# Editing a nanobody against a putative quinol monooxygenase

The target, a putative quinol monooxygenase from Microbacteriaceae: MTSAHQGQQKILFAEFTARRGHEEEVNELLIGLTQQVRQEPGCVAFLPHRLAENAAKFFVYEIYRDDAAFEQHISAPYGLEFNTRLTPLIEEDASQLTWLRSIE

The starting binder, a 120-residue nanobody: EVQLAESGGGLVEPGGSLRLSCAASGRTFSIFQMGWGRQAPGKQRELVATISTLGNTVYVDSVKGRFTISRDNAKNTVYLQMNSLKPEDTAVYYCNALYFDEGSNFQSSWGQGTQVTVSS

In silico complex, binder last:
Amino acid sequence: MTSAHQGQQKILFAEFTARRGHEEEVNELLIGLTQQVRQEPGCVAFLPHRLAENAAKFFVYEIYRDDAAFEQHISAPYGLEFNTRLTPLIEEDASQLTWLRSIE
Amino acid sequence: EVQLAESGGGLVEPGGSLRLSCAASGRTFSIFQMGWGRQAPGKQRELVATISTLGNTVYVDSVKGRFTISRDNAKNTVYLQMNSLKPEDTAVYYCNALYFDEGSNFQSSWGQGTQVTVSS
Repeated sequence: MTSAHQGQQKILFAEFTARRGHEEEVNELLIGLTQQVRQEPGCVAFLPHRLAENAAKFFVYEIYRDDAAFEQHISAPYGLEFNTRLTPLIEEDASQLTWLRSIE
Repeated sequence: EVQLAESGGGLVEPGGSLRLSCAASGRTFSIFQMGWGRQAPGKQRELVATISTLGNTVYVDSVKGRFTISRDNAKNTVYLQMNSLKPEDTAVYYCNALYFDEGSNFQSSWGQGTQVTVSS
């Protein structure tokens, strides 16, 4: 069972709220990040959204193949760039990540 | 929780240099990004330099070529070498860390800040 020693997929969503007047700038930053993240070999899904009832709130559904894929993702230079530019534009201190567990 | 302690601020003439230090303590093994932010009077706090645990760095345009962030992973300490300082660099400088807490929740911590004043 050597494959059973690999970690399970890392499934999460990220949330953040653009400060008033910065909604489109956050949107553009996230579009750019999305293009980079989807090219990661370990990225299974990276699906950015804005809440339908509140266009200032962003929600990103993410899946990475395993722990190592996620570590590579959070260490990427373009992610560091995104986090750095995002901070003054959002109400939170940083992206808010919530881990998910598949019910299947 | 991660605690951050900054030092190294002060008064310096334009064109001068300062080196800031920030030591992280507490649950430091889960930190994946550290950085320096600054807040000038009447402005929002902004990150100006960040560094990952792998040594990748990001700088905002206003400090590129003048500021250098570095890290001593053994000491969980981050440094900001600030050269060619300008009056517009005057601000309170804050250390920042991004990490996962005990529940694997993403967290951002800021230090208490150190004043940097650039004035002739």

The site combines a helical stretch of the target, from F70 to P88, with a loop and strand from D93 to W99. Numbering is sequential along each chain, not an antibody scheme. All structures and outcomes come from prediction, with nothing measured in the lab. Each design edits the incumbent, the best binder so far, and is compared with it.

## Q33S

What happens when Q33 in CDR1 becomes serine?

Predicted affinity is far lower. Glutamine hydrogen-bonds to the target's N83, whereas the serine design has no reliable binding pose. Serine may be too short to make that bond, though this does not show that the bond is essential.

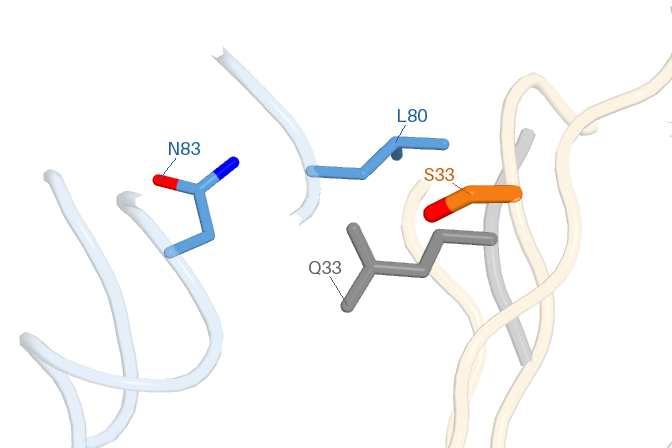
Q33S beside the target's L80 and N83, with the old side chain gray, the new one orange and target residues blue. Dashes in these pictures mark polar contacts in a single prediction; the description keeps to bonds found in a majority of the models.

## F32L

Can leucine stand in for F32 in CDR1?

The edit is predicted to be strongly deleterious. The phenylalanine rests against the target's I74, and with leucine the complex becomes uncertain. Both are hydrophobic, so the ring's size or flat shape probably matters.

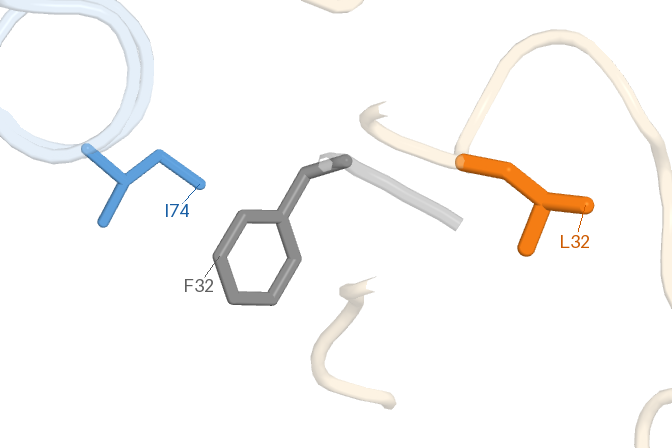
F32L with the target's I74.

## F100V

How does valine fare in place of F100 in CDR3?

It comes out far behind in the prediction. F100 packs against the target's F70, L97 and W99, a nonpolar cluster well suited to an aromatic ring. Valine presumably cannot span it, and no trustworthy pose emerges.

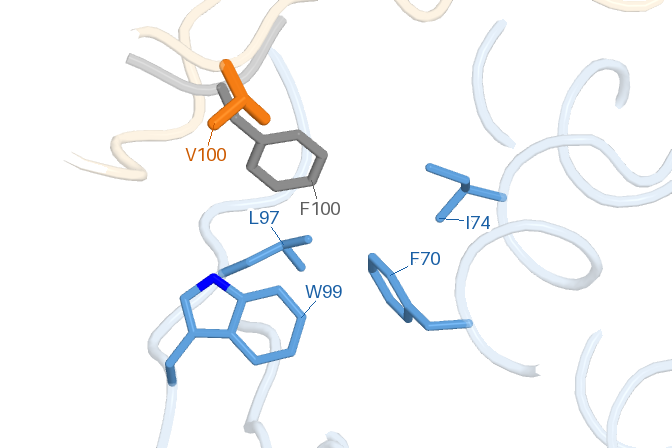
F100V laid onto the earlier pose, with the target's F70, I74, L97 and W99.

## F106P

What does proline do at position 106 of CDR3?

Predicted affinity drops sharply. F106 lies along the target's A94, S95 and L97, while the proline design cannot be placed with confidence. Proline removes the ring and constrains the backbone, and either could be responsible.

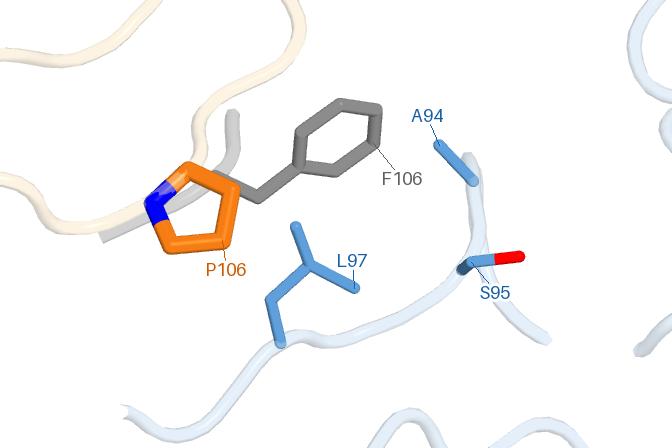
F106P with the target's A94, S95 and L97.

## N56K

How does CDR2 respond when N56 becomes lysine?

The swap is predicted to be deleterious. Asparagine hydrogen-bonds to the backbone of the target's S75 and packs on its P77. A long, charged lysine may fit that close approach poorly, and its pose is unresolved.

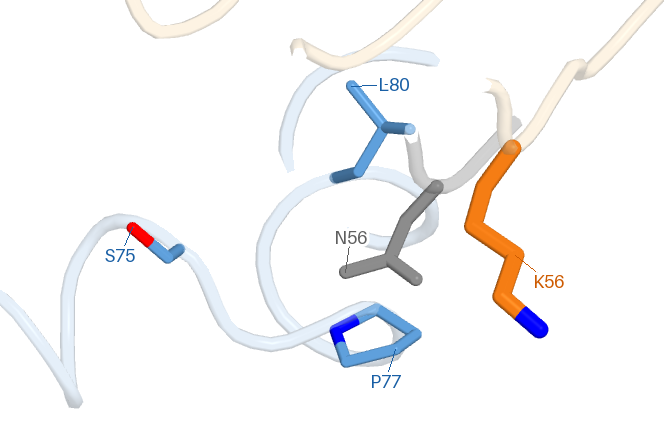
N56K with the target's S75, P77 and L80.

## T53H

What follows from replacing T53 in CDR2 with histidine?

This design comes out ahead in the prediction and becomes the incumbent. Threonine has no steady contact, but histidine packs against the target's S75 and hydrogen-bonds to it. The larger polar ring seems to bridge a gap that threonine leaves open.

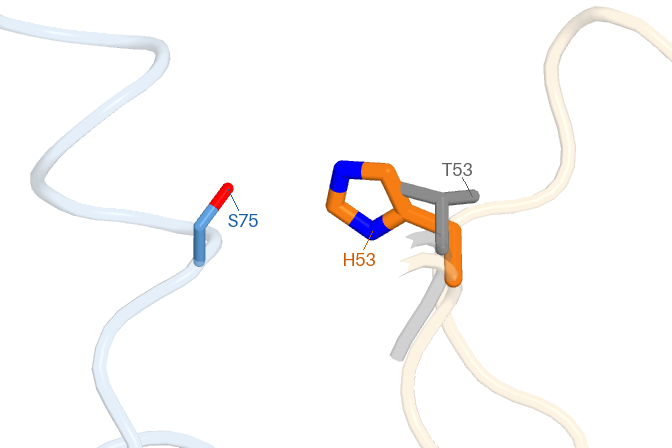
T53H with the target's S75.

## T57I

Does isoleucine suit position 57 of CDR2?

Predicted affinity is much lower. T57 only grazes the target's L80, yet the isoleucine design lacks a dependable pose. So faint a contact does not explain the loss.

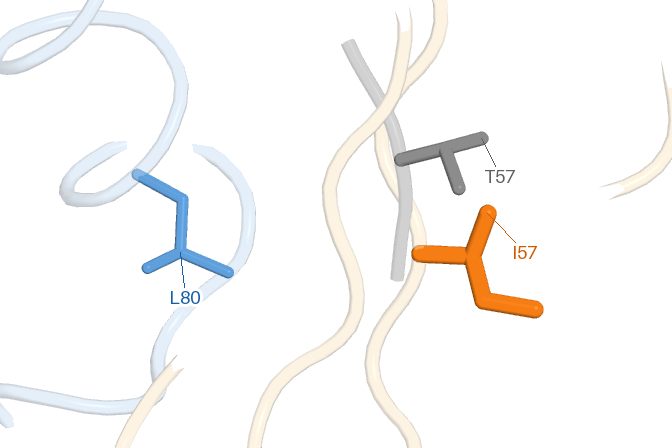
T57I with the target's L80.

## Q33S with H53 present

What does Q33S do now that the binder carries H53?

Here it is predicted to be neutral, and the incumbent stays. Glutamine packs on the target's L80 and bonds to its N83, whereas serine only brushes L80. The binder's F32 picks up packing on both, and its N56 on the target's P77, perhaps offsetting losses that include the bond from H53 to the target's S75. An edit's effect can depend on the rest of the binder.

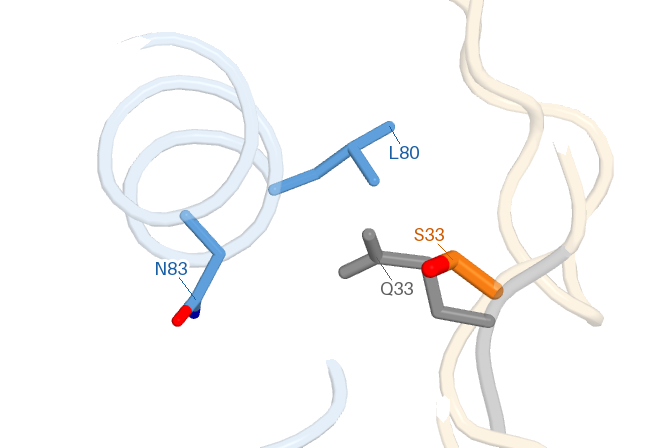
Q33S in the H53 binder, with the target's L80 and N83.

## G103I

What if G103 in CDR3 becomes isoleucine?

The design falls behind in the prediction. Glycine lightly touches the target's W99, and isoleucine makes no lasting contact. Its branched side chain may restrict the loop while adding nothing to the interface.

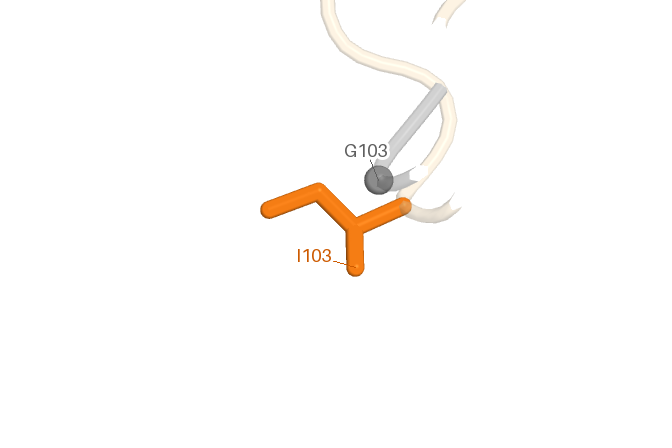
G103I, with no target residue close enough to be drawn.

## V58T/G103L

How do threonine at 58 in CDR2 and leucine at 103 in CDR3 work together?

The pair is predicted to be highly deleterious. In the incumbent, V58 packs on the target's L80, E81 and T84, and G103 skims its W99. The variant has no credible pose. Added polarity at 58 or added bulk at 103 could be the cause.

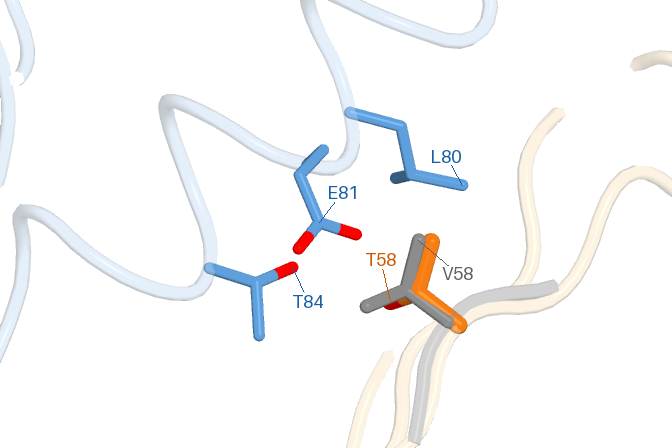
V58T laid onto the earlier pose, with the target's L80, E81 and T84.

## V58S/S104A

What comes of serine at 58 in CDR2 with alanine at 104 in CDR3?

Predicted affinity falls a long way. Serine loses valine's packing on the target's L80, E81 and T84. Alanine only grazes the target's W99, to which S104 makes a backbone hydrogen bond. The binder's T50 and H53 also lose packing, suggesting a wider shift that cannot be assigned to either edit.

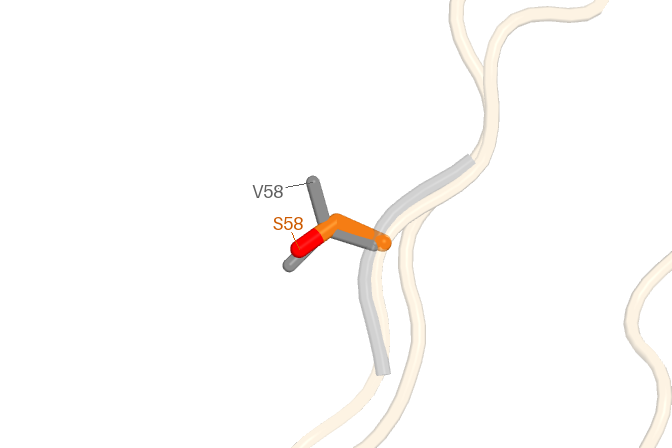
V58S with the old binder laid onto the new pose and no target residue close enough to be drawn.

## S52H

How does histidine fare in place of S52 in CDR2?

It finishes well behind the incumbent in the prediction. Serine sits against the target's L80, and histidine leaves the pose in doubt. A ring is probably too bulky for a spot already this close to the helix.

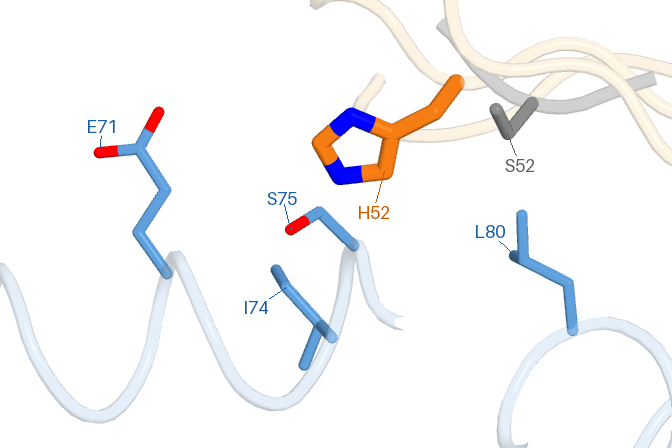
S52H with the target's E71, I74, S75 and L80.

## S108G

What is the effect of trimming S108 in CDR3 to glycine?

The edit is predicted to be beneficial and is carried forward. Both residues only brush the target's D93 and A94, so local contacts do not explain the gain. Elsewhere, the binder's framework Q44 trades a hydrogen bond to the target's R19 for one to its H22, and the binder's Q33 loses its bond to the target's N83. Glycine's flexibility may let the binder settle differently.

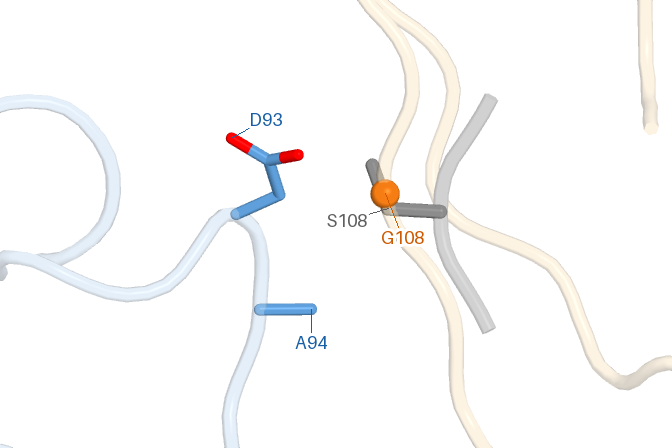
S108G with the target's D93 and A94.

## F32L/V58G

How does leucine at 32 in CDR1 combine with glycine at 58 in CDR2?

Predicted affinity is far lower. F32 packs on the target's I74, and V58 on its L80, E81 and T84. With both reduced, no convincing pose remains. F32L alone is strongly deleterious in the prediction for the starting binder, so glycine's share is unclear.

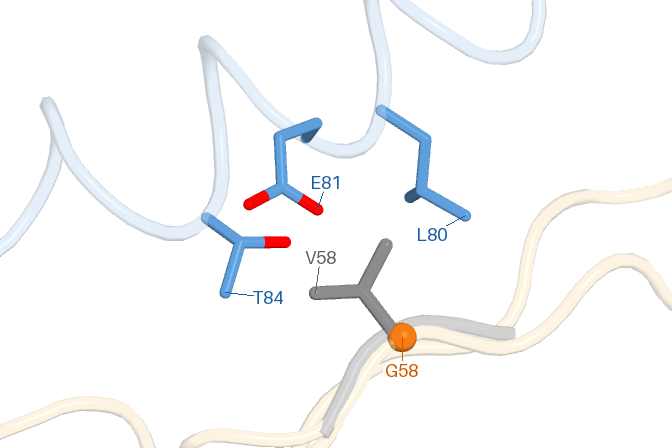
V58G laid onto the earlier pose, with the target's L80, E81 and T84.

## L54V/S104R

What do valine at 54 in CDR2 and arginine at 104 in CDR3 bring?

Together they come out ahead in the prediction, giving a new incumbent. Valine keeps leucine's packing on the target's S75. Arginine keeps the backbone bond to the target's W99 and also packs on it, despite lying near the target's similarly positive K10. The binder's H53 gains a hydrogen bond to the target's E71 and packs on its I74 and S75. Arginine's long chain may suit the tryptophan ring, or valine may make room for H53, but neither edit is tested alone.

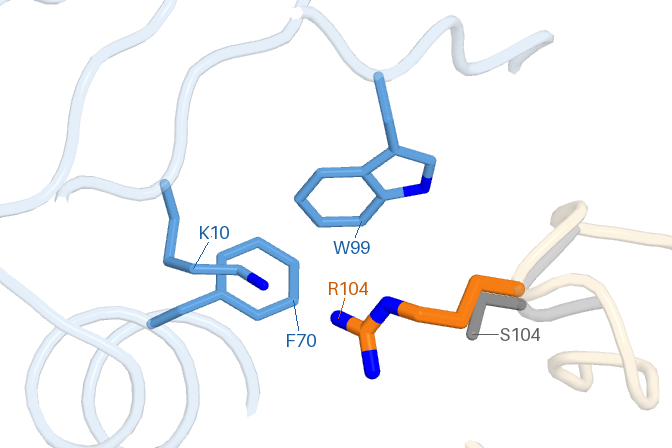
S104R with the target's K10, F70 and W99.

## S52N/F106L

What happens with asparagine at 52 in CDR2 and leucine at 106 in CDR3?

The combination is predicted to be neutral and is not kept. Asparagine packs on the target's L80 as serine does. Leucine retains phenylalanine's contacts with the target's A94 and L97 but not its S95. The binder's Q33 regains its bond to the target's N83, while its N56 loses the bond to the target's S75. The binder's F100 also shifts its packing from the target's L97 to I74. These gains and losses may roughly cancel.

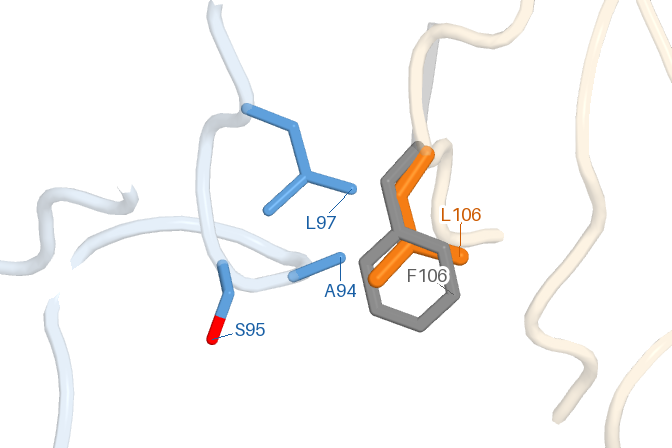
F106L with the target's A94, S95 and L97.

## The resulting design

The best design carries T53H/L54V/S104R/S108G. Its predicted affinity is far higher than the starting binder's, and its interface is modelled with confidence.

Its sequence: EVQLAESGGGLVEPGGSLRLSCAASGRTFSIFQMGWGRQAPGKQRELVATISHVGNTVYVDSVKGRFTISRDNAKNTVYLQMNSLKPEDTAVYYCNALYFDEGRNFQGSWGQGTQVTVSS

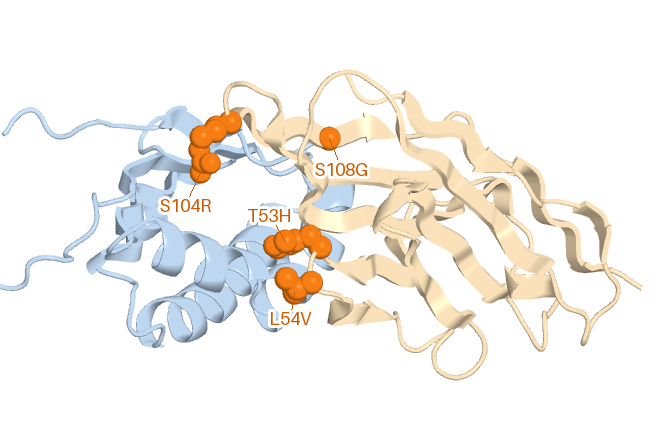
The whole final complex, with the target pale blue, the binder pale orange and side chains that differ from the start as orange spheres.

## What this target wants

The predictions favor aromatic rings at binder positions 32 and 100, the first against the target's I74 and N83, the second against its F70 and L97. Position 106 appears to need a sizeable hydrophobic residue along the target's A94 and L97, with leucine tolerated alongside S52N.

In CDR2, they favor a compact residue at 52 against the target's L80, histidine at 53 reaching its E71 and S75, and asparagine at 56 beside its S75 backbone. Valine at 58 covers the target's L80, E81 and T84, although its replacements are tested only in pairs. In CDR3, the predictions favor glycine at 103 and 108, and arginine at 104 against the target's W99 when paired with V54.

The predictions argue against shrinking the binder's F32 or F100, and against histidine at 52, lysine at 56, isoleucine at 57 or 103, and proline at 106. The need for Q33 depends on the surrounding sequence, and the best design does without its hydrogen bond to the target's N83.